# A nanobody on the strand and loop surface of a bacterial hydratase

## The two chains and the site

The target is an (R)-specific enoyl-CoA hydratase from bacteria; the sequence shown may be one domain of it. The binder is a nanobody, a single antibody domain that recognizes its target mainly through three loops, CDR1 to CDR3. Both chains are numbered sequentially as shown.

Target: MPFQNILGKSIDELSVGERAYFAKTISETDICQFASVTCDFNPAHVNEAYASNTFFKQRIAHGMLTVSLVSNVLGTQLPGPGTIFVSESVQFLAPVFIQDTIEVVVEVVELDREKNRMKFKAWGVNQNEVKVLTAEGVVMPPKKRRP

Starting nanobody: QVQLVESGGGLVQAGDSLRLSCAASGRTLRRRNIGWFRQALGKEREFVAVIRNIGDKTYYTDSVKGRFTISRDNAKNTVYLQMNSLKPEDTAVYYCARVYIILKEGGEFEFDMEYWGQGTQVTVSS

Predicted starting complex, target first:
Amino acid sequence: MPFQNILGKSIDELSVGERAYFAKTISETDICQFASVTCDFNPAHVNEAYASNTFFKQRIAHGMLTVSLVSNVLGTQLPGPGTIFVSESVQFLAPVFIQDTIEVVVEVVELDREKNRMKFKAWGVNQNEVKVLTAEGVVMPPKKRRP
Amino acid sequence: QVQLVESGGGLVQAGDSLRLSCAASGRTLRRRNIGWFRQALGKEREFVAVIRNIGDKTYYTDSVKGRFTISRDNAKNTVYLQMNSLKPEDTAVYYCARVYIILKEGGEFEFDMEYWGQGTQVTVSS
């Protein structure tokens, strides 16, 4: 089986309370690329003249762009490659502006070995330690084959 | 992960001073909002002071303003709470925590606590 050495943690390798982290600065390019790939051209994200007359007074990142950073952690770190989303719910708590640095954290909350399910919680904070989102959900960790 | 350890508590007389320390091992407290909270016997935990990562801006509950000072020493990876003019009402277990800001309507905000320490007892006798 090719690529076995890049698989993430199986459910037997995970622990409740385990965490992983990722941080990035959200650029104008990131927002434009996300808009292009999703076709979400809501002017609040891409039209500065429009956005300057909103409550936020400037463009904001798509909420879903910020949520995608949680997917990054789940799929590349904890559990890592081979992980499949089952469900996720998100609350958005504050806007994300161009040049904000967002750190997301994912924590293992519960492990169901019978169903191969990992319940997680996650949150994102900006450079001022303001929470911008919270999330919770369920994923299926990769299964590892015996050599 | 941040493991926070409080120290510096003890038994003192009204009017005395104490300095509490909140130290982290393994990870830096720099660029983090750190807060002190306290819980008196039979009461709910209450906010005492927060030091923010932005310009080390500080916030205090009204009952301690002018008496308590929160400060940060990044070289020692430690946050301090200098408590002067202690009163019996200050008797409590004091905890430090990493705090996040939750924005509220009308420009208000709350402190959301993460990563609690074990606490340090402060007892102020009259």
């Amino acid at each position: 089986m090719p690529f076995q050495n890049i698989l993430g943690k199986s459910i037997d390798e995970l622990s409740v309370g385990e965490r992983a982290y990722f941080a990035k600065t959200i650029s104008e390019t990131d927002i434009c690329q996300f808009a292009s790939v999703t076709c979400d051209f809501n002017p609040a994200h891409v039209n500065e003249a429009y956005a300057s007359n909103t409550f936020f007074k400037q463009r904001i990142a798509h909420g879903m762009l910020t949520v995608s950073l949680v997917s990054n952690v789940l799929g590349t770190q904890l559990p890592g490659p081979g992980t499949i989303f089952v469900s996720e719910s998100v609350q958005f708590l504050a806007p994300v502006f161009i040049q904000d640095t967002i750190e997301v954290v994912v924590e293992v909350v519960e492990l169901d070995r019978e169903k191969n399910r990992m319940k997680f919680k996650a949150w994102g904070v900006n450079q001022n330690e303001v929470k911008v989102l919270t999330a919770e959900g369920v994923v299926m960790p990769p299964k590892k084959r015996r050599p | 992960q941040v493991q926070l350890v409080e120290s510096g508590g003890g038994l003192v007389q009204a009017g005395d001073s104490l300095r509490l320390s909140c130290a982290a091992s393994g990870r830096t407290l720099r660029r983090r909002n750190i807060g002190w909270f306290r819980q008196a016997l039979g009461k709910e935990r209450e906010f005492v002071a927060v030091i923010r990562n932005i310009g080390d801006k500080t916030y205090y509950t009204d009952s301690v303003k002018g008496r308590f000072t929160i400060s940060r020493d990044n070289a020692k990876n430690t946050v301090y709470l200098q408590m002067n003019s202690l009163k019996p009402e200050d008797t409590a277990v004091y905890y430090c925590a990493r705090v996040y800001i939750i924005l509220k309507e009308g420009g208000e905000f709350e402190f959301d606590m993460e990563y609690w320490g074990q606490g340090t007892q402060v007892t102020v006798s009259s």

The site combines target strand residues (Arg19, Tyr21, Glu103, Trp123, Val125) with a loop running from Gln127 to Lys131. Its charges are mixed: Glu103 and Glu129 are acidic, Arg19 and Lys131 basic. In the starting complex, binder Arg32 and Arg98 face the two glutamates, Asp112 faces Lys131, and Glu114 faces Arg19. Binder Tyr100 lies against Trp123, while Arg52 and Asn53 in CDR2 hydrogen-bond to the loop's backbone.

All of this, the structures and the shifts in binding alike, is computed, not measured. Whether any of these nanobodies really binds is unknown.

## The CDR3 tip and the 129–131 segment

The first mutant has valine in place of Ile101 and glutamate in place of Asp112, both in CDR3. Ile101 pairs through its backbone with target Glu129 and Lys131, and its side chain packs on Glu129 and Val130. Asp112 forms a salt bridge with Lys131. The mutant is classed, by prediction, as affinity-enhancing, and it becomes the parent. Val101 keeps the backbone pairing and the packing on Val130, and Glu112 keeps the salt bridge. A possible reason is that Glu114 no longer sits close to the like charge of target Glu107, though Tyr115 also loses its contacts with Arg19.

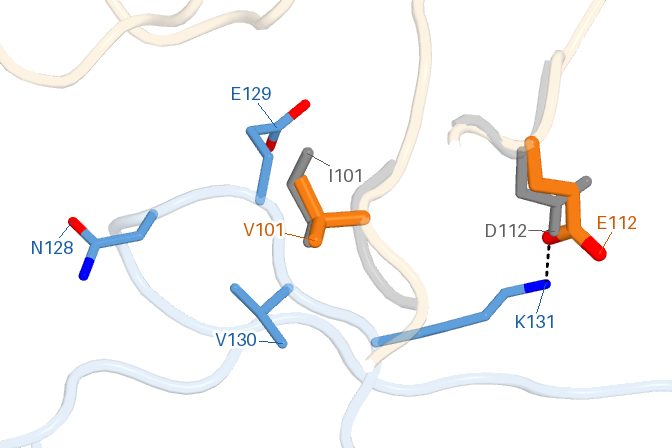
Valine in place of Ile101 and glutamate in place of Asp112, near target residues Asn128 to Lys131; old side chains are gray, new ones orange and target residues blue. Throughout, dashed lines are the polar contacts of just the one model drawn; the text counts only contacts that most of the models share.

The next mutant has aspartate in place of Arg31, threonine in place of Asn33, arginine in place of Tyr100 and isoleucine in place of Val101. In the parent, Arg31 only grazes target Glu129 and Asn33 packs on it. Tyr100 hydrogen-bonds to Trp123 and packs on Trp123, Val125 and Lys131, while Val101 holds the backbone pairing. Following these four mutations, the complex with the target is predicted to be far less stable, and the parent stays. The model gives no reliable placement, so new contacts cannot be read. One plausible cause is Arg100, which would bring a positive charge towards Lys131 in place of an aromatic ring.

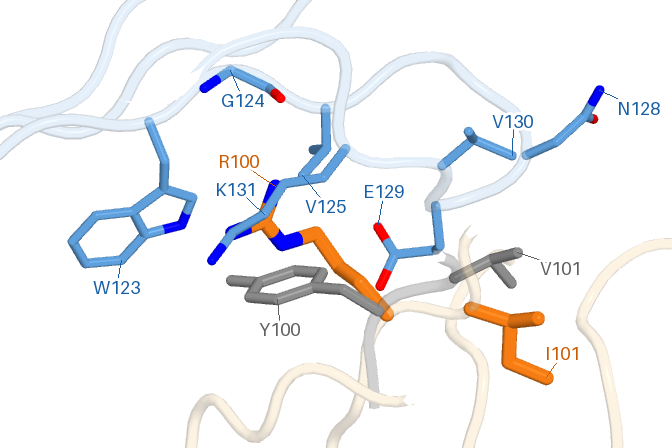
Arginine in place of Tyr100 and isoleucine in place of Val101, laid onto the earlier design's pose, with target residues including Trp123, Glu129 and Lys131.

## CDR1 and CDR2 over the 127–129 loop

Here the mutations are histidine in place of Arg32 in CDR1 and threonine in place of Asn53 in CDR2. Arg32 forms a salt bridge with target Glu129; Asn53 hydrogen-bonds to the backbone of Gln127 and packs on Asn128. With both changes, this binder is expected to grip the target much worse, so the parent is kept. His32 still packs on Glu129, but Thr53 has only faint contact with the loop. The lost hydrogen bond from Asn53 is a likely contributor, although the salt bridge disappears too and the pair cannot be separated here.

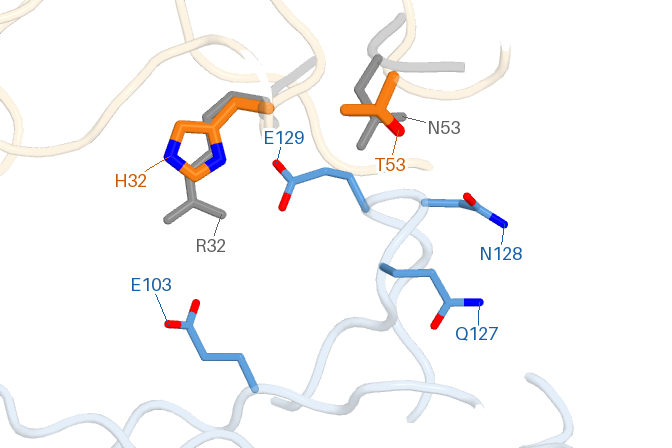
Histidine in place of Arg32 and threonine in place of Asn53, with target residues Glu103, Gln127, Asn128 and Glu129.

Another mutant combines histidine in place of Asn53, histidine in place of Arg98, leucine in place of Tyr100 and valine in place of Glu114. Besides the roles of Asn53 and Tyr100 already described, Arg98 bridges target Glu103 and Glu129, and Glu114 pairs with Arg19. Judged against the parent, the combination is predicted to confer greatly diminished binding, and it is dropped. No dependable pose emerges. Leucine cannot make tyrosine's side-chain hydrogen bond and valine cannot pair with Arg19, so several losses may add up.

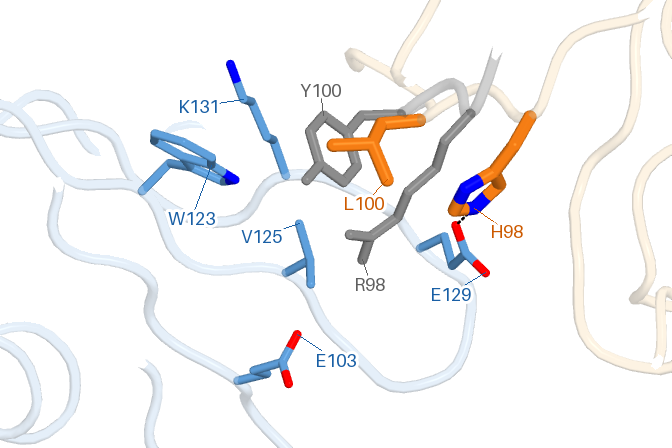
Leucine in place of Tyr100 and histidine in place of Arg98, with target residues Glu103, Trp123, Val125, Glu129 and Lys131.

The following mutant puts leucine in place of Arg32 and alanine in place of Lys57. Arg32 has its salt bridge with target Glu129; Lys57, in CDR2, has no steady contact. Relative to the parent, the pair is likely neutral for binding the target, and the parent is unchanged. Leu32 hardly meets Glu129. Since Arg98 still engages that glutamate, the charge at position 32 may be largely dispensable.

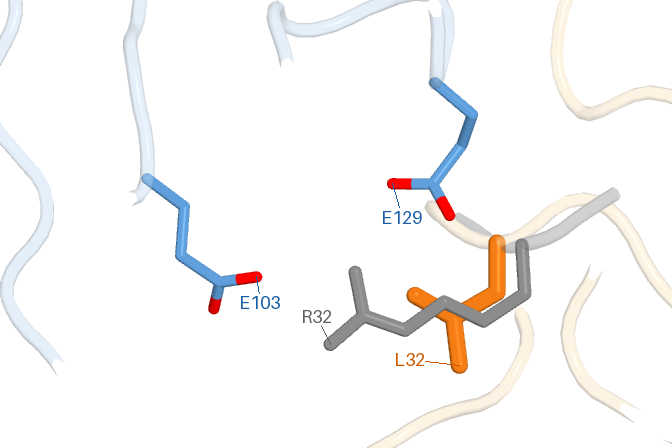
Leucine in place of Arg32, with target residues Glu103 and Glu129.

## Arg98 and the two glutamates

Two CDR3 mutations come next: histidine in place of Arg98 and aspartate in place of Glu112. Arg98 spans target Glu103 and Glu129, and Glu112 holds Lys131. In the binder, these mutations are predicted to weaken binding to the target, and the parent remains. Asp112 keeps its salt bridge, whereas His98 only hydrogen-bonds to and packs on Glu129. Tyr100 also loses its hydrogen bond to Trp123. Histidine is mostly uncharged at neutral pH, which probably makes it a poor partner for two acids.

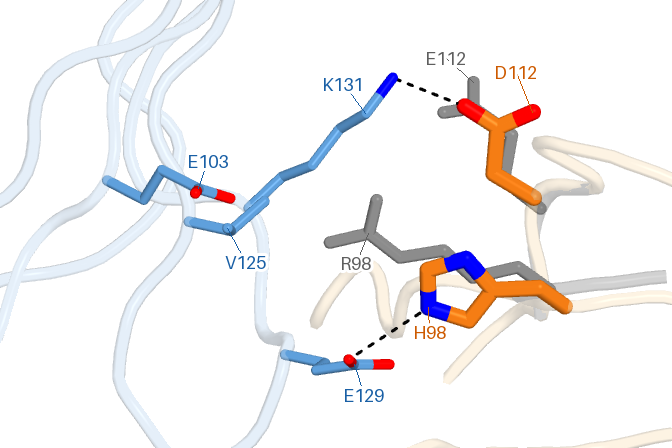
Histidine in place of Arg98 and aspartate in place of Glu112, with target residues Glu103, Val125, Glu129 and Lys131.

The same change at 98 appears again, now with leucine in place of Asn33 and phenylalanine in place of Ile54. Asn33 packs on target Glu129, and Ile54, in CDR2, packs on Asn128. This mutant is classed, by prediction, as affinity-reducing, so the parent holds. Leu33 still packs on Glu129, but Phe54 and His98 have no steady contact, and the hydrogen bonds from Arg52 and Asn53 to the loop backbone vanish. Losing the arginine's charge is again a likely factor, though not an isolated one.

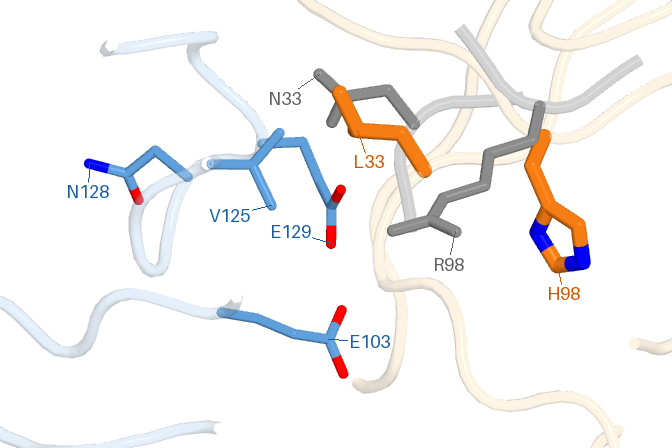
Leucine in place of Asn33 and histidine in place of Arg98, with target residues Glu103, Val125, Asn128 and Glu129.

## The CDR1 flank and the Arg19 contact

This mutant carries valine in place of Leu29, leucine in place of Arg32 and aspartate in place of Glu114. Leu29 has no steady contact, Arg32 pairs with target Glu129, and Glu114 pairs with Arg19. Following the three mutations, the complex with the target is predicted to be more stable, and this mutant becomes the parent. Val29 packs on target Ala23, and Asp114 keeps the bridge to Arg19. Nearby, binder Arg27 gains contact with Tyr21, and Arg30 gains a salt bridge with Glu103. Because leucine at 32 was neutral beside the Lys57 change, the gain more likely comes from position 29, 114 or both.

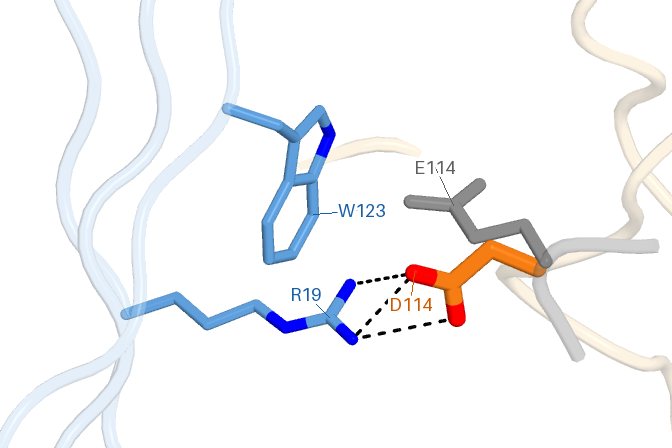
Aspartate in place of Glu114, with target residues Arg19 and Trp123.

Next, valine replaces Arg30, serine replaces Ile54, glutamine replaces Tyr100 and glutamate replaces Val101. Arg30 now bridges target Glu103 and Glu129, hydrogen-bonds to the backbone of Thr101 and packs on Asn126 and Gln127; the other three keep the roles already described. With these mutations, this binder is expected to grip the target far worse, and the parent stays. No trustworthy pose is available. Glutamine lacks the aromatic ring that tyrosine lays against Trp123, which may be part of the cause.

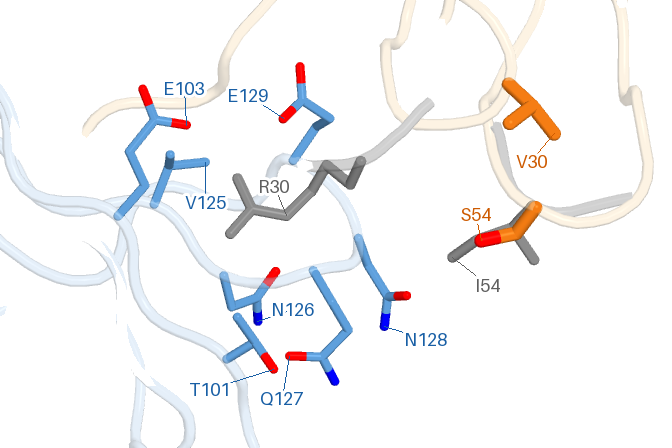
Valine in place of Arg30 and serine in place of Ile54, laid onto the earlier design's pose, with target residues from Thr101 to Glu129.

## The outer side of CDR3

Four mutations are combined here: valine in place of Ile54, proline in place of Leu103, arginine in place of Glu108 and aspartate in place of Glu112. Ile54 packs on target Asn128, Leu103 on Val130, and Glu112 pairs with Lys131; Glu108 has no steady contact. Judged against the parent, the set is predicted to confer no change in binding, and it is not carried forward. Val54 and Pro103 still pack where their predecessors did, and Asp112 keeps the salt bridge. That conservation fits the result.

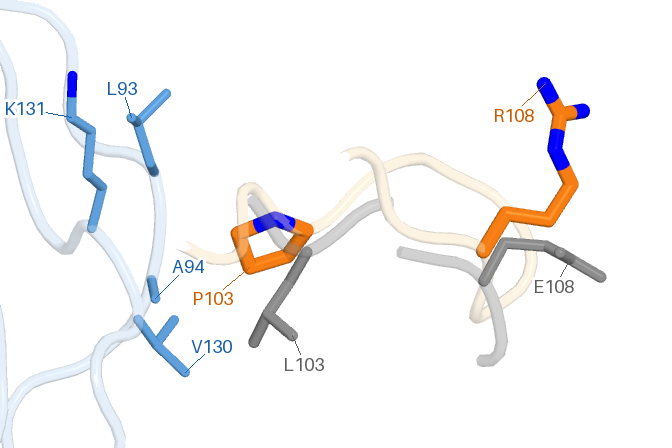
Proline in place of Leu103 and arginine in place of Glu108, with target residues Leu93, Ala94, Val130 and Lys131.

The next set is leucine in place of Val29, glycine in place of Arg30, lysine in place of Arg31 and tryptophan in place of Leu103. Val29 packs on target Ala23, Arg30 engages both glutamates, Arg31 makes slight contact with Glu129, and Leu103 packs on Val130. Relative to the parent, the set is likely detrimental to binding the target, and it is set aside. Trp103 reaches Ala94 and Pro95 as well as Val130, but Leu29 and Gly30 have no steady contact, and Arg27 loses Tyr21. Glycine has no side chain to replace arginine's charge, a probable part of the loss.

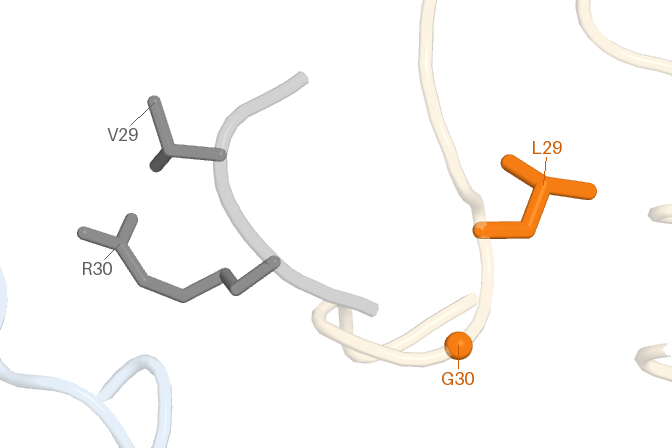
Glycine in place of Arg30 and leucine in place of Val29, with the old binder laid onto the new pose and no target residue close enough to be drawn.

## From CDR1 to the Trp123 pocket

This mutant has valine in place of Arg27, tyrosine in place of Asn33 and aspartate in place of Tyr100. Arg27 hydrogen-bonds to and packs on target Tyr21, Asn33 packs on Glu129, and Tyr100 sits against Trp123, Val125 and Lys131. In the binder, these mutations are predicted to weaken binding to the target greatly, and the parent is retained. The pose is too uncertain to interpret. Aspartate offers no aromatic surface to Trp123, a reasonable but unproven explanation.

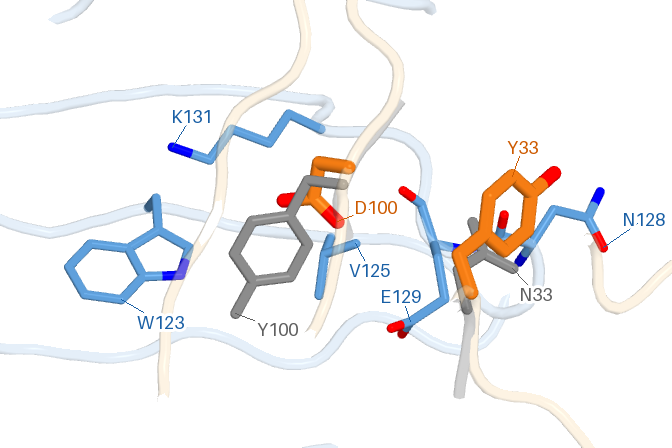
Aspartate in place of Tyr100 and tyrosine in place of Asn33, laid onto the earlier design's pose, with target residues including Trp123, Asn128 and Glu129.

Then come two conservative mutations, lysine in place of Arg31 and valine in place of Ile54. Arg31 lightly touches target Glu129, and Ile54 packs on Asn128. The mutant is classed, by prediction, as affinity-neutral, and the parent does not change. Both new side chains keep those contacts, although Arg27 loses its hydrogen bond to Tyr21. Preserved charge at 31 and a similar greasy side chain at 54 probably account for the tolerance.

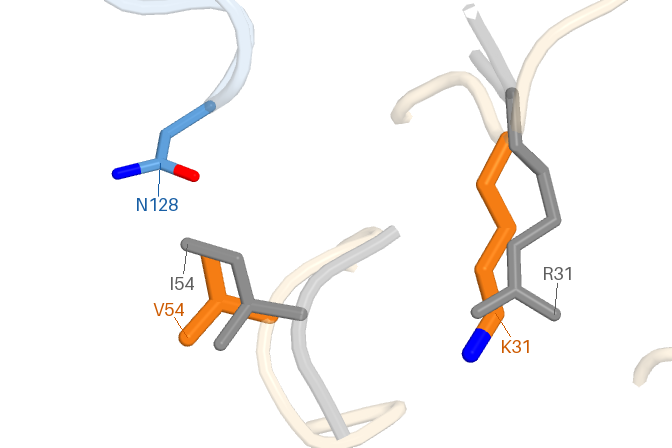
Valine in place of Ile54 and lysine in place of Arg31, with target residue Asn128.

The same two mutations return with aspartate in place of Thr28 and glutamate in place of Leu103. Thr28 has no steady contact, and Leu103 packs on target Val130. Following all four, the complex with the target is predicted to be more stable, and this mutant is the new parent. Asp28 still touches nothing steadily, and Glu103 still packs on Val130, while Arg27 loses Tyr21 and Arg30 loses its bridge to target Glu103. Since the 31 and 54 changes were neutral as a pair, the gain points to position 28, 103 or both, but the contacts do not explain it.

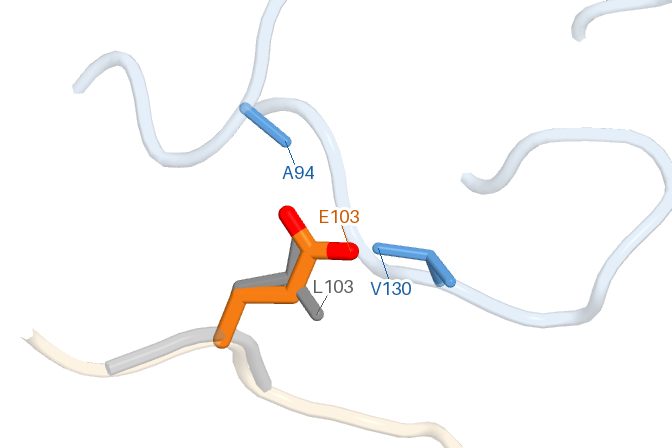
Glutamate in place of Leu103, with target residues Ala94 and Val130.

## Charge pairs across the interface

The last mutant has lysine in place of Arg27, threonine in place of Arg98 and glutamate in place of Asp114. In the parent, Arg27 pairs with target Glu103, Arg98 with Glu103 and Glu129, and Asp114 with Arg19. With these mutations, this binder is expected to grip the target much worse, and the parent stands. Lys27 switches to Glu129, Thr98 has no steady contact, and Glu114 leaves Arg19 and lies near the like charge of Glu129. Arg52 and Asn53 also lose their backbone hydrogen bonds. Uncharged threonine cannot pair with the glutamates, a likely major cause.

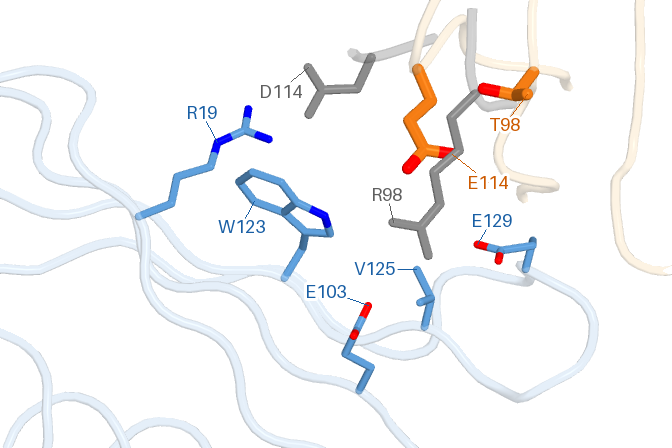
Threonine in place of Arg98 and glutamate in place of Asp114, with target residues Arg19, Glu103, Trp123, Val125 and Glu129.

The overall best is therefore the mutant that introduced Asp28 and Glu103, with the earlier gains beneath it. It is predicted to bind far better than the starting nanobody.

Final nanobody: QVQLVESGGGLVQAGDSLRLSCAASGRDVRKLNIGWFRQALGKEREFVAVIRNVGDKTYYTDSVKGRFTISRDNAKNTVYLQMNSLKPEDTAVYYCARVYVIEKEGGEFEFEMDYWGQGTQVTVSS

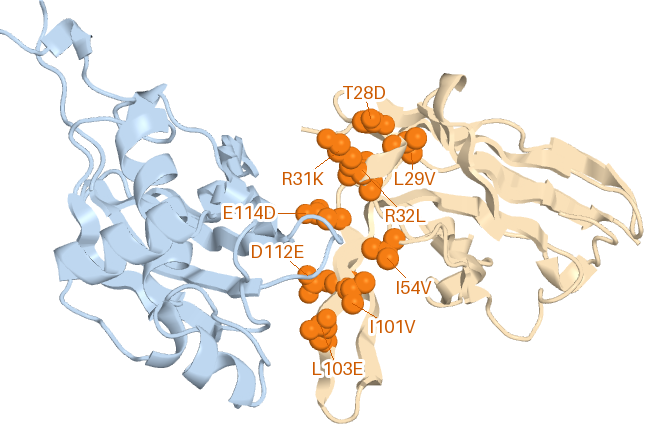
The whole final complex, with the target pale blue, the binder pale orange and the side chains that differ from the start shown as orange spheres.

## What this target wants from a binder

The predictions favor a binder that matches the site's charges and keeps an aromatic anchor. Arginine at 98, facing target Glu103 and Glu129, has the clearest support: histidine or threonine there accompanies a loss every time, and in one case the only other change was the mild swap of Glu112 for aspartate. Tyrosine at 100 suits Trp123 and its neighbors; arginine, leucine, glutamine and aspartate all appear in mutants predicted to be far worse, though never alone.

Opposite the basic residues, an acid is favored. Aspartate or glutamate at 112 can hold Lys131. At 114, aspartate holds Arg19 in the best design, while valine, or a return to glutamate, occurs only in weakened combinations. At 101, a small greasy residue such as valine accompanies the backbone pairing with Glu129 and Lys131.

In CDR2, asparagine at 53 is worth keeping for its hydrogen bond to the loop backbone, and valine serves as well as isoleucine at 54. Asparagine at 33 and arginine at 27 and 30 are also prudent to keep, but their replacements were always mixed with other changes. Position 32 is more forgiving: leucine is tolerated there. Position 103 accepts proline or glutamate, so extra bulk is not needed.

What to avoid, on these predictions, is removing positive charge facing the two glutamates, placing like charges together, or giving up the ring beside Trp123.